User: The target is an SDR family NAD(P)-dependent oxidoreductase from Stappiaceae, possibly just one domain of it, and the binder is a 64-residue minibinder.

Target sequence: MSKRIVITGGAAGIGRAIAERFLQDENRVAICDADPTAVAAFQTLYPQAIAKVADVTSEAGMETFFNDVETAWQSVDIVCANAGTGGPAGGIETLQYDDWQRCIATNVHGSFLTCRWAAKLMKKQGSGAIVLTSSTAGIMGYPLRSPYAAAKWAVVGMTKTLAMELGPHGIRVNAVCPGAVEGPRMDRIVANEAAARGVTEGEIRASYVTGVSMKTWVTAQDVANTVHFLASQAGNKISGQVLSIDGNTETLAP

Starting design: VSDADLTRENRRALHLIRMGDNDDFDDAQFANLRRLALGLVADNPELARPVEAIMDAVEEEGRR

Predicted structure:
């Protein structure tokens, strides 16, 4: 039976891989993303999907997006609170408050707005699944990235709490923690570094995963497959869990 | 020279910028990240070019 899936941050990266994974099973997908170019490109590739420009930190903008979805579908089976940003880097004494606030707003407040809507709707349905995108930085320390780590740890706290609140209403809530994700962006970074250092790309790729037990990178599809599994019937007793798709990150401080 | 032979600060700098892709950064914020990374590798001049090369790729991707 066709499912109805909403994904924030769905026009690029992991969010797009999640959207595409559900579309492969002929499900109905709605995405929002703050990047109008990425949304337009997504809509061109998938004319049957709902694709809207929305900033997850805008309460009014997200209300408009959610109303569009409810008008089209009346119900939603799966909500992926995936939009996020990396935030500023530096020793804590050097960070600018406005940069800190933007990181918290996108990762935490954006997740709140999405989960608040999902909970209201899914409680009426008596069913649903919510998947939040955290990070390996949400379950361990990450030097020089304190706003991001704080935000992604907060997402884990939200996951645990909402699973308890929403479980009696037939709603499951889980988080995924991606590791180092492959893609054309990372290919360019690897190529540039290898050339500058005068070493092979293979050596550079290996150096990126020295802190990972499996010595592997993951793909956006690896993450999307896990999200799809958590949302599927096979995941129907999985709730309140925080699941890393990273080959086992031993440290973010190598 | 392999990453295992670098100082902890050098390895943290590389890890940070390799994973520090942020499409939301403006030009000033990318410049700050570049300065931070170069400072963290200042004791190892052979890393200056690799750091610049990574930051060039990160900044180009963030502006796409």
């Amino acid at each position: 039976m066709s499912k109805r899936i909403v994904i924030t941050g769905g026009a690029a990266g992991i969010g797009r891989a999640i959207a595409e994974r559900f579309l492969q099973d002929e499900n109905r997908v709605a995405i929002c993303d703050a990047d109008p170019t990425a949304v337009a490109a997504f809509q061109t590739l998938y004319p049957q999907a709902i694709a809207k420009v929305a900033d997850v930190t805008s309460e009014a903008g997200m209300e408009t997006f959610f109303n569009d979805v409810e008008t089209a579908w009346q119900s939603v089976d799966i909500v992926c609170a995936n939009a996020g940003t990396g935030g500023p880097a530096g020793g804590i004494e050097t960070l600018q408050y406005d940069d800190w606030q933007r990181c918290i707003a996108t990762n935490v407040h954006g997740s709140f707005l999405t989960c608040r809507w999902a909970a209201k709707l899914m409680k009426k349905q008596g069913s649903g699944a919510i998947v939040l995108t955290s990070s390996t930085a949400g379950i361990m320390g990450y030097p020089l990235r304190s706003p991001y780590a704080a935000a992604k740890w907060a997402v884990v706290g939200m996951t645990k709490t909402l699973a308890m609140e929403l479980g009696p209403h037939g709603i499951r809530v889980n988080a995924v923690c991606p590791g180092a994700v492959e893609g054309p962006r990372m290919d360019r970074i690897v190529a540039n570094e290898a050339a500058a250092r005068g070493v092979t790309e293979g050596e550079i790729r290996a150096s990126y995963v020295t802190g990972v037990s499996m010595k592997t990178w993951v793909t956006a599809q690896d993450v999307a497959n896990t999200v799809h599994f958590l949302a599927s019937q096979a995941g129907n007793k999985i709730s309140g869990q925080v699941l890393s798709i990273d080959g086992n990150t031993e440290t973010l401080a190598p | 020279v392999s990453d295992a032979d670098l100082t902890r600060e050098n390895r943290r700098a590389l890890h940070l910028i390799r994973m520090g892709d942020n499409d939301d950064f403006d030009d000033a914020q990318f410049a700050n990240l570049r300065r931070l990374a170069l400072g963290l590798v200042a004791d190892n001049p052979e890393l200056a070019r690799p750091v610049e090369a990574i930051m060039d790729a990160v900044e180009e991707e963030g502006r796409r």

How does this design sit on the target?

Expert: All structures and binding effects here come from a computer model's assessment of the interface, not from measurement. The binder's first helix lies against target loops, including Y142 to R145 and the tail at P254, while its R18 reaches target E193, S207 and Y208. Its third helix runs along the target helix bearing R185, R188, I189, N192 and E193. Near the binder's N-terminus, D3 forms a salt bridge with target R197.

User: The first step is R12->Y. In the binder's first helix, R12 rests on target P143. What does tyrosine do?

Expert: It is predicted to be harmless but no better, so the starting design remains the current lead. The ring keeps P143 and adds target L144, A253 and P254, but binder R18 loses its hydrogen bond to target S207. Gain and loss may cancel.

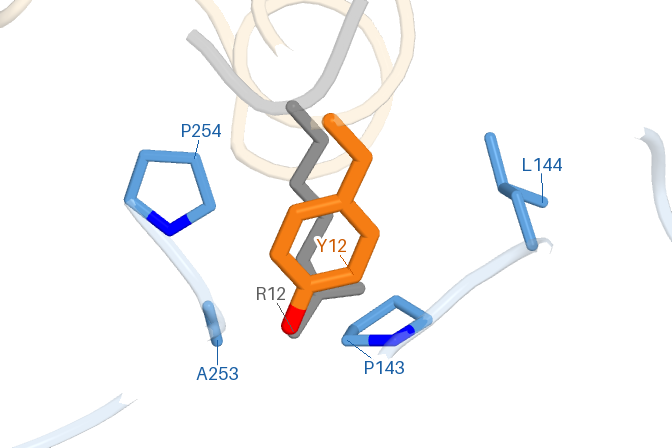
R12->Y beside target P143, L144, A253 and P254, with the old side chain gray, the new one orange and target residues blue. In every panel, a dashed line is a polar contact in that particular model; the discussion ignores those that don't recur across predictions.

User: What about N32->S, in the second helix, where asparagine has no lasting contact with the target?

Expert: Computed binding goes up, and this becomes the current lead. Serine makes no lasting contact either, but binder A57 now leans on target R188, and binder E60 forms a salt bridge with it. Any benefit seems indirect, perhaps from a small shift in how the binder sits.

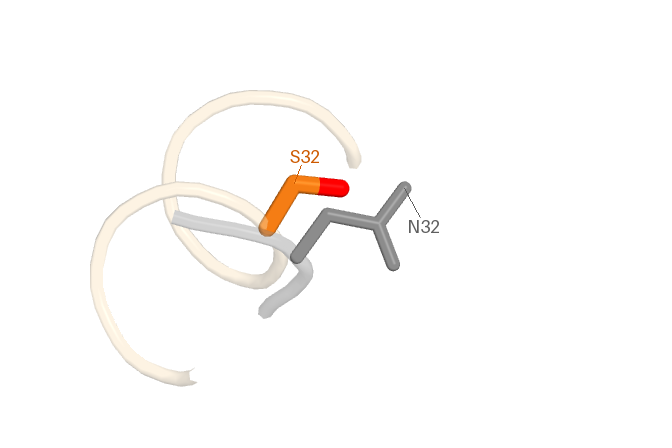
N32->S, with no target residue near enough to draw.

User: Binder D24, in the loop after the first helix, only grazes target G84 and T85. How does D24->E fare?

Expert: It ranks lower and is dropped. The model cannot place this variant reliably. Since the charge is unchanged, the extra length may suit the loop poorly, but that is a guess.

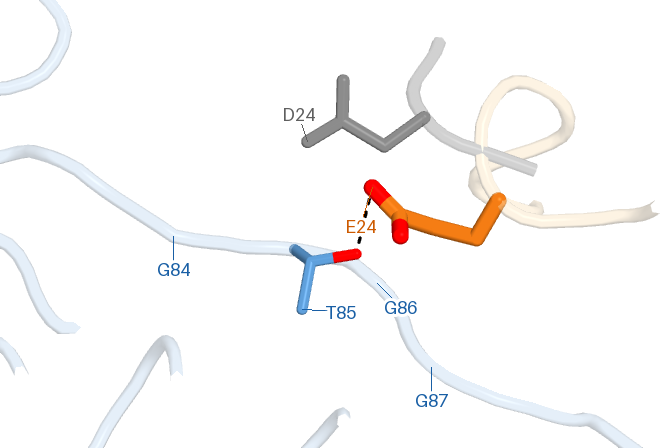
D24->E near target G84, T85, G86 and G87.

User: In the third helix, A57 sits against target R188 and I189. What happens with A57->E?

Expert: Computed binding stays about level, and alanine is retained. Glutamate forms salt bridges with target R185 and R188 and a hydrogen bond with N192. However, binder A53 loses its backbone hydrogen bond to N192, and binder V58 comes off target I189. The new charge pairs may merely replace the close fit a small residue allows.

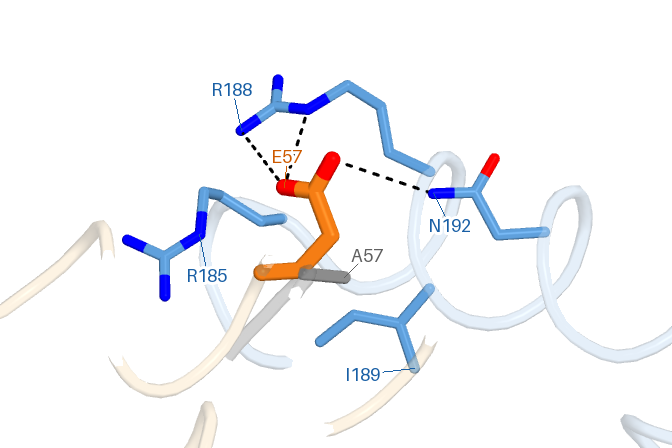
A57->E among target R185, R188, I189 and N192.

User: And Q29->N? This second-helix glutamine just brushes target D99 and R102.

Expert: The change is predicted to strengthen binding and joins N32->S in the current lead. Asparagine settles against target G87 and P88, and binder R18 and D21 gain backbone hydrogen bonds with target Y208 and R185, respectively. The shorter amide probably fits better against this glycine-rich loop.

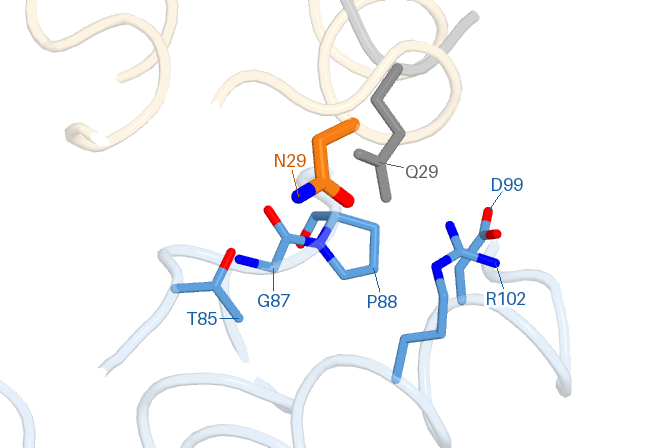
Q29->N with target T85, G87, P88, D99 and R102.

User: E60, in the third helix, has that salt bridge to target R188. What does E60->I do?

Expert: It is predicted to be harmful, so glutamate stays. Isoleucine finds no stable contact with the target. The likely cost is giving up a charge pair without gaining any packing.

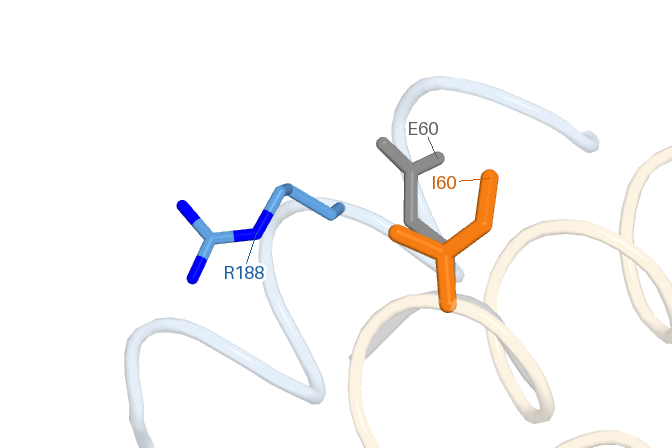
E60->I beside target R188.

User: Next is R18->N, in the first helix. R18 pairs with target E193, hydrogen-bonds to S207 and lies on Y208, with a backbone hydrogen bond there too. It is also near the like charge of target R197.

Expert: Computed binding goes down sharply, and the change is discarded. No trustworthy pose emerges. Asparagine lacks arginine's reach and charge, so it probably cannot tie these residues together, and any relief from repulsion does not appear to compensate.

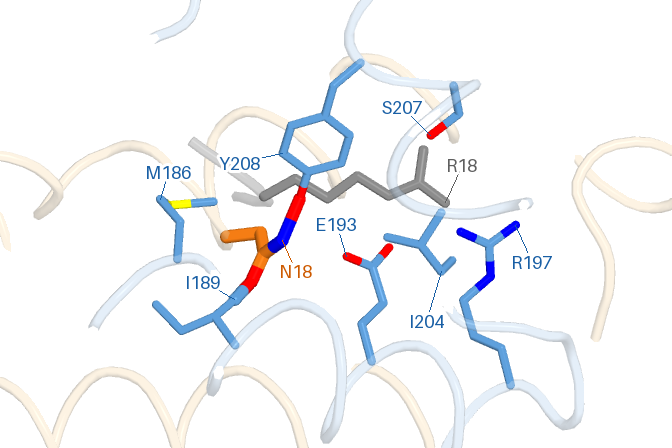
R18->N amid target M186, I189, E193, R197, I204, S207 and Y208.

User: Binder loop residue D23 makes only glancing contact with target G13, I14 and R185. How about D23->A?

Expert: That ranks far lower, so D23 is kept. The variant's placement is uncertain, and such light contacts do not explain so large a fall. Aspartate might shape the binder's loop or offer a useful negative charge near R185.

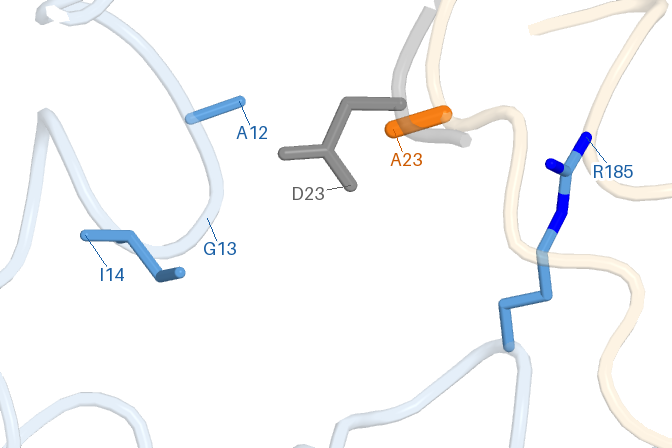
D23->A near target A12, G13, I14 and R185.

User: Back in the first helix, L16 lies on target Y142, L144 and R145. What comes of L16->V?

Expert: It is predicted to stabilize the complex and is carried into the current lead. Valine keeps L144 and R145 but leaves Y142. Binder L36 now reaches target L144 and binder R12 reaches target A253, although binder H15 loses a hydrogen bond to Y142 and binder D26 a salt bridge to target R102. A smaller nonpolar side chain may let its neighbours draw closer.

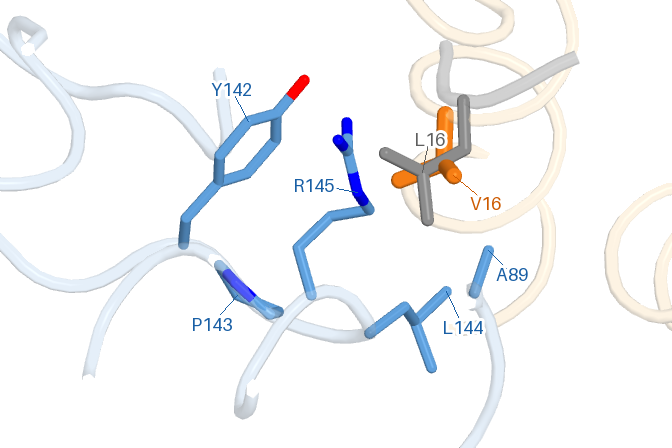
L16->V against target A89, Y142, P143, L144 and R145.

User: I54, in the third helix, nestles against target I189 and E193. What is the effect of I54->E?

Expert: It is predicted to weaken binding greatly and is not kept. The model gives no dependable arrangement. Losing a branched hydrophobic group against I189 is the likely problem, and an acid beside E193 could add to it.

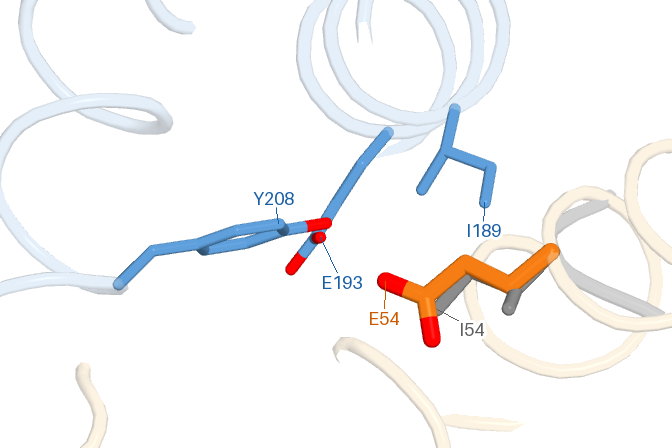
I54->E by target I189, E193 and Y208.

User: Now R12->Y is tried on the current lead, where R12 touches target P143 and A253. How does it compare?

Expert: Here it is predicted to be helpful, and it is adopted. Tyrosine covers target P143, L144 and A253, while binder V16 gives up L144. Binder M19 and G20 gain backbone hydrogen bonds with target R185, and binder D21 pairs with target R145.

The ring plausibly suits this nonpolar patch, yet the same change was neutral earlier. Its value seems to depend on the changes made since, though which one matters is not isolated.

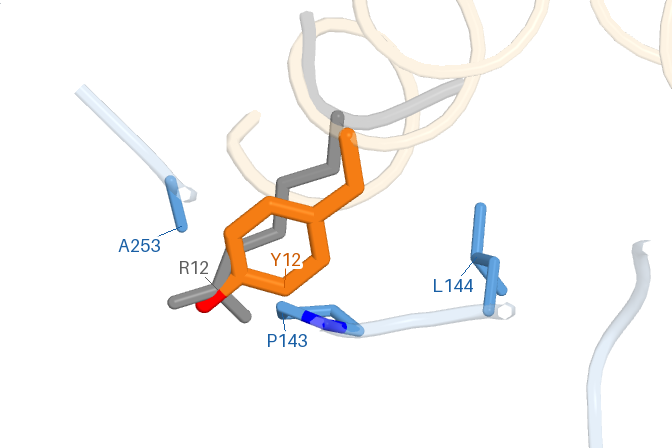
R12->Y with target P143, L144 and A253.

User: E61, in the third helix, lies against target R185 and R188 and forms a salt bridge with R188. What about E61->R?

Expert: Computed binding goes down, so the current lead stands. Arginine holds no consistent target contact, and binder M19 loses its backbone hydrogen bond with R185. A positive side chain is probably unwelcome beside these target arginines.

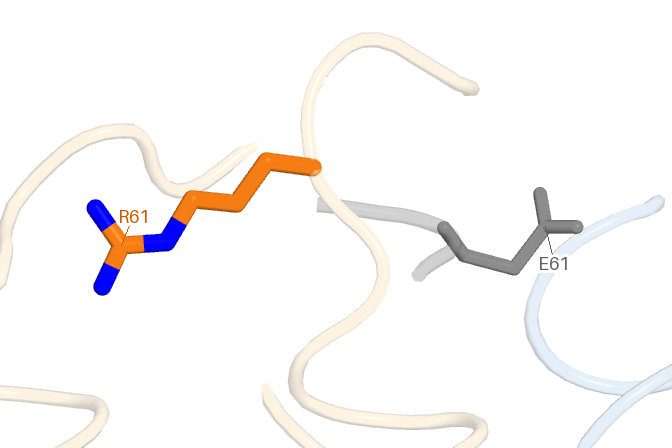
E61->R, with the old binder laid onto the new pose and no target residue near enough to draw.

User: What does I54->A do to that isoleucine's contact with target I189 and E193?

Expert: The variant ranks much lower and is set aside, with no credible pose to inspect. Alanine brings no charge, so repulsion cannot be the whole story at this position. Lost hydrophobic bulk would explain both substitutions.

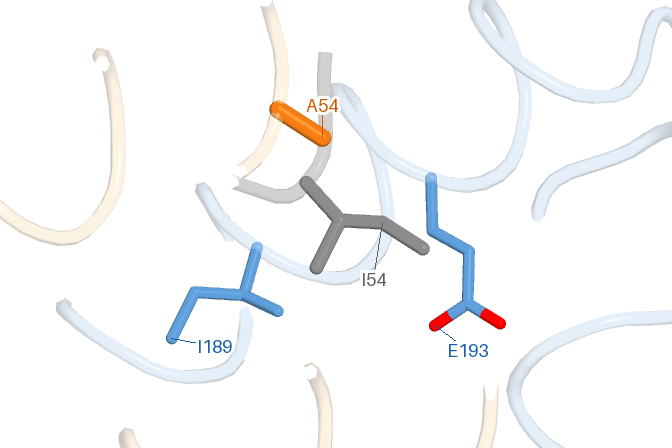
I54->A next to target I189 and E193.

User: R11, in the first helix, has only marginal contact with target P254. And R11->L?

Expert: The change is predicted to destabilize the complex, so arginine remains. Leucine is just as marginal at P254. Binder R8 and H15 gain contact there, but binder R18 loses its hydrogen bond to target S207, and binder G20 and D23 lose their links to target R185. The cost may lie in those distant losses, which the local contacts do not explain.

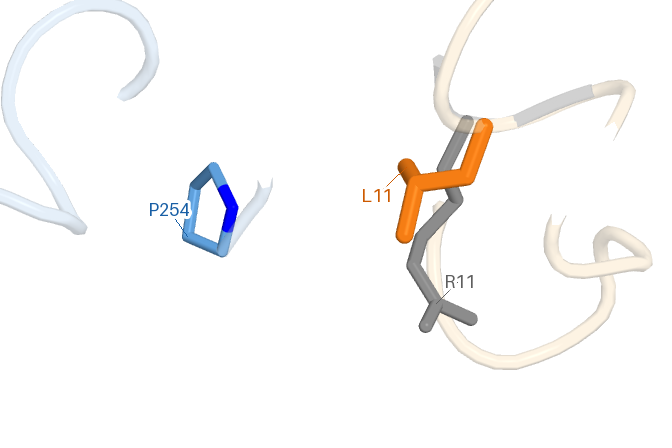
R11->L near target P254.

User: Binder loop residue D21 has a salt bridge with target R145. How does D21->Y turn out?

Expert: It is predicted to weaken binding and is left out. Tyrosine lies on target R185 and M186 instead. The R145 salt bridge goes, as do the links from binder M19, G20 and D23 to R185. The bulky ring probably displaces a polar network worth more than its own packing.

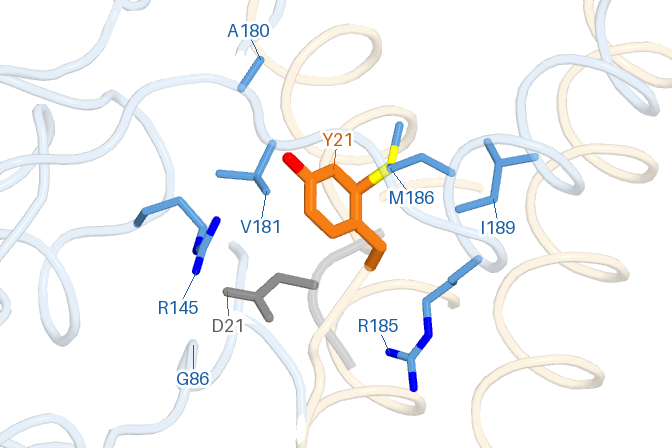
D21->Y among target G86, R145, A180, V181, R185, M186 and I189.

User: And I54->R, again replacing the isoleucine that rests on target I189 and E193?

Expert: Computed binding falls steeply, and isoleucine stays. Once more the pose is unresolved. Arginine could in principle pair with E193, but acidic, small and basic replacements all fare badly. That points to a need for hydrophobic packing, against the target or perhaps within the binder's own fold.

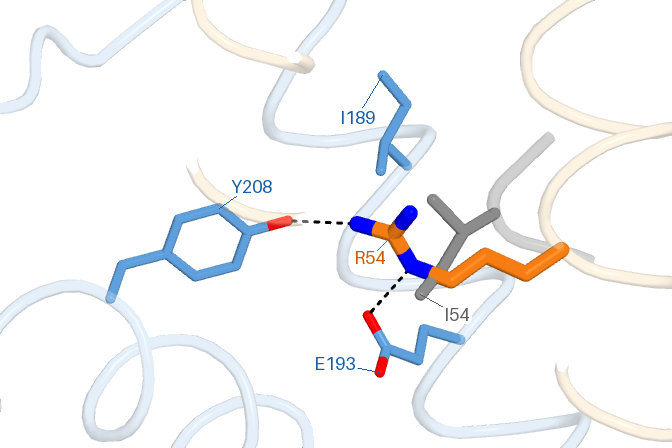
I54->R beside target I189, E193 and Y208.

User: Which design comes out best overall?

Expert: The one carrying R12->Y + L16->V + Q29->N + N32->S. It ranks far higher than the start, and its interface is predicted with confidence.

Final design: VSDADLTRENRYALHVIRMGDNDDFDDANFASLRRLALGLVADNPELARPVEAIMDAVEEEGRR

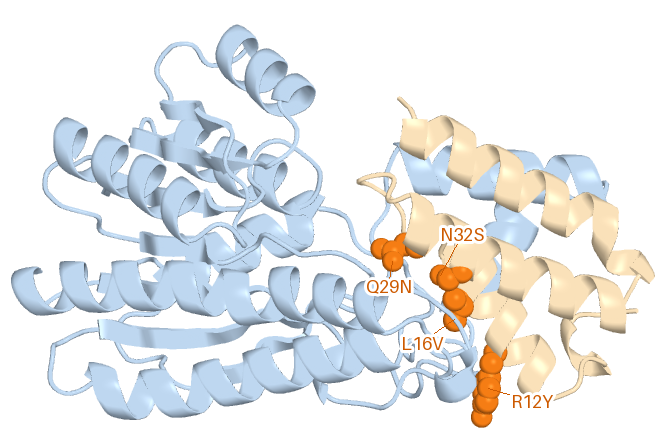
The whole final complex, with the target pale blue, the binder pale orange and side chains that differ from the start as orange spheres.

User: So what does this target want from a binder?

Expert: The predictions favor two anchors: a long, positive side chain at binder R18, spanning target E193, S207 and Y208, and a branched hydrophobic one at binder I54, against target I189 and E193.

They also favor acids facing the target's arginines. Binder D21 pairs with target R145, D23 with R185, and E60 and E61 with R188. An additional acid at binder position 57 brings no predicted gain.

Along the target's loops, compact side chains are preferred at binder V16, N29 and S32, with S32 ending up against target P88 and A89. In that setting, an aromatic binder Y12 suits target P143, L144 and A253.

The predictions argue against replacing either anchor, removing or reversing the acids facing R188, and swapping binder D21 for a bulky ring or D24 for a longer acid. Light contact is no guarantee that a position is free to vary, since computed binding drops when binder R11 or D23 is replaced.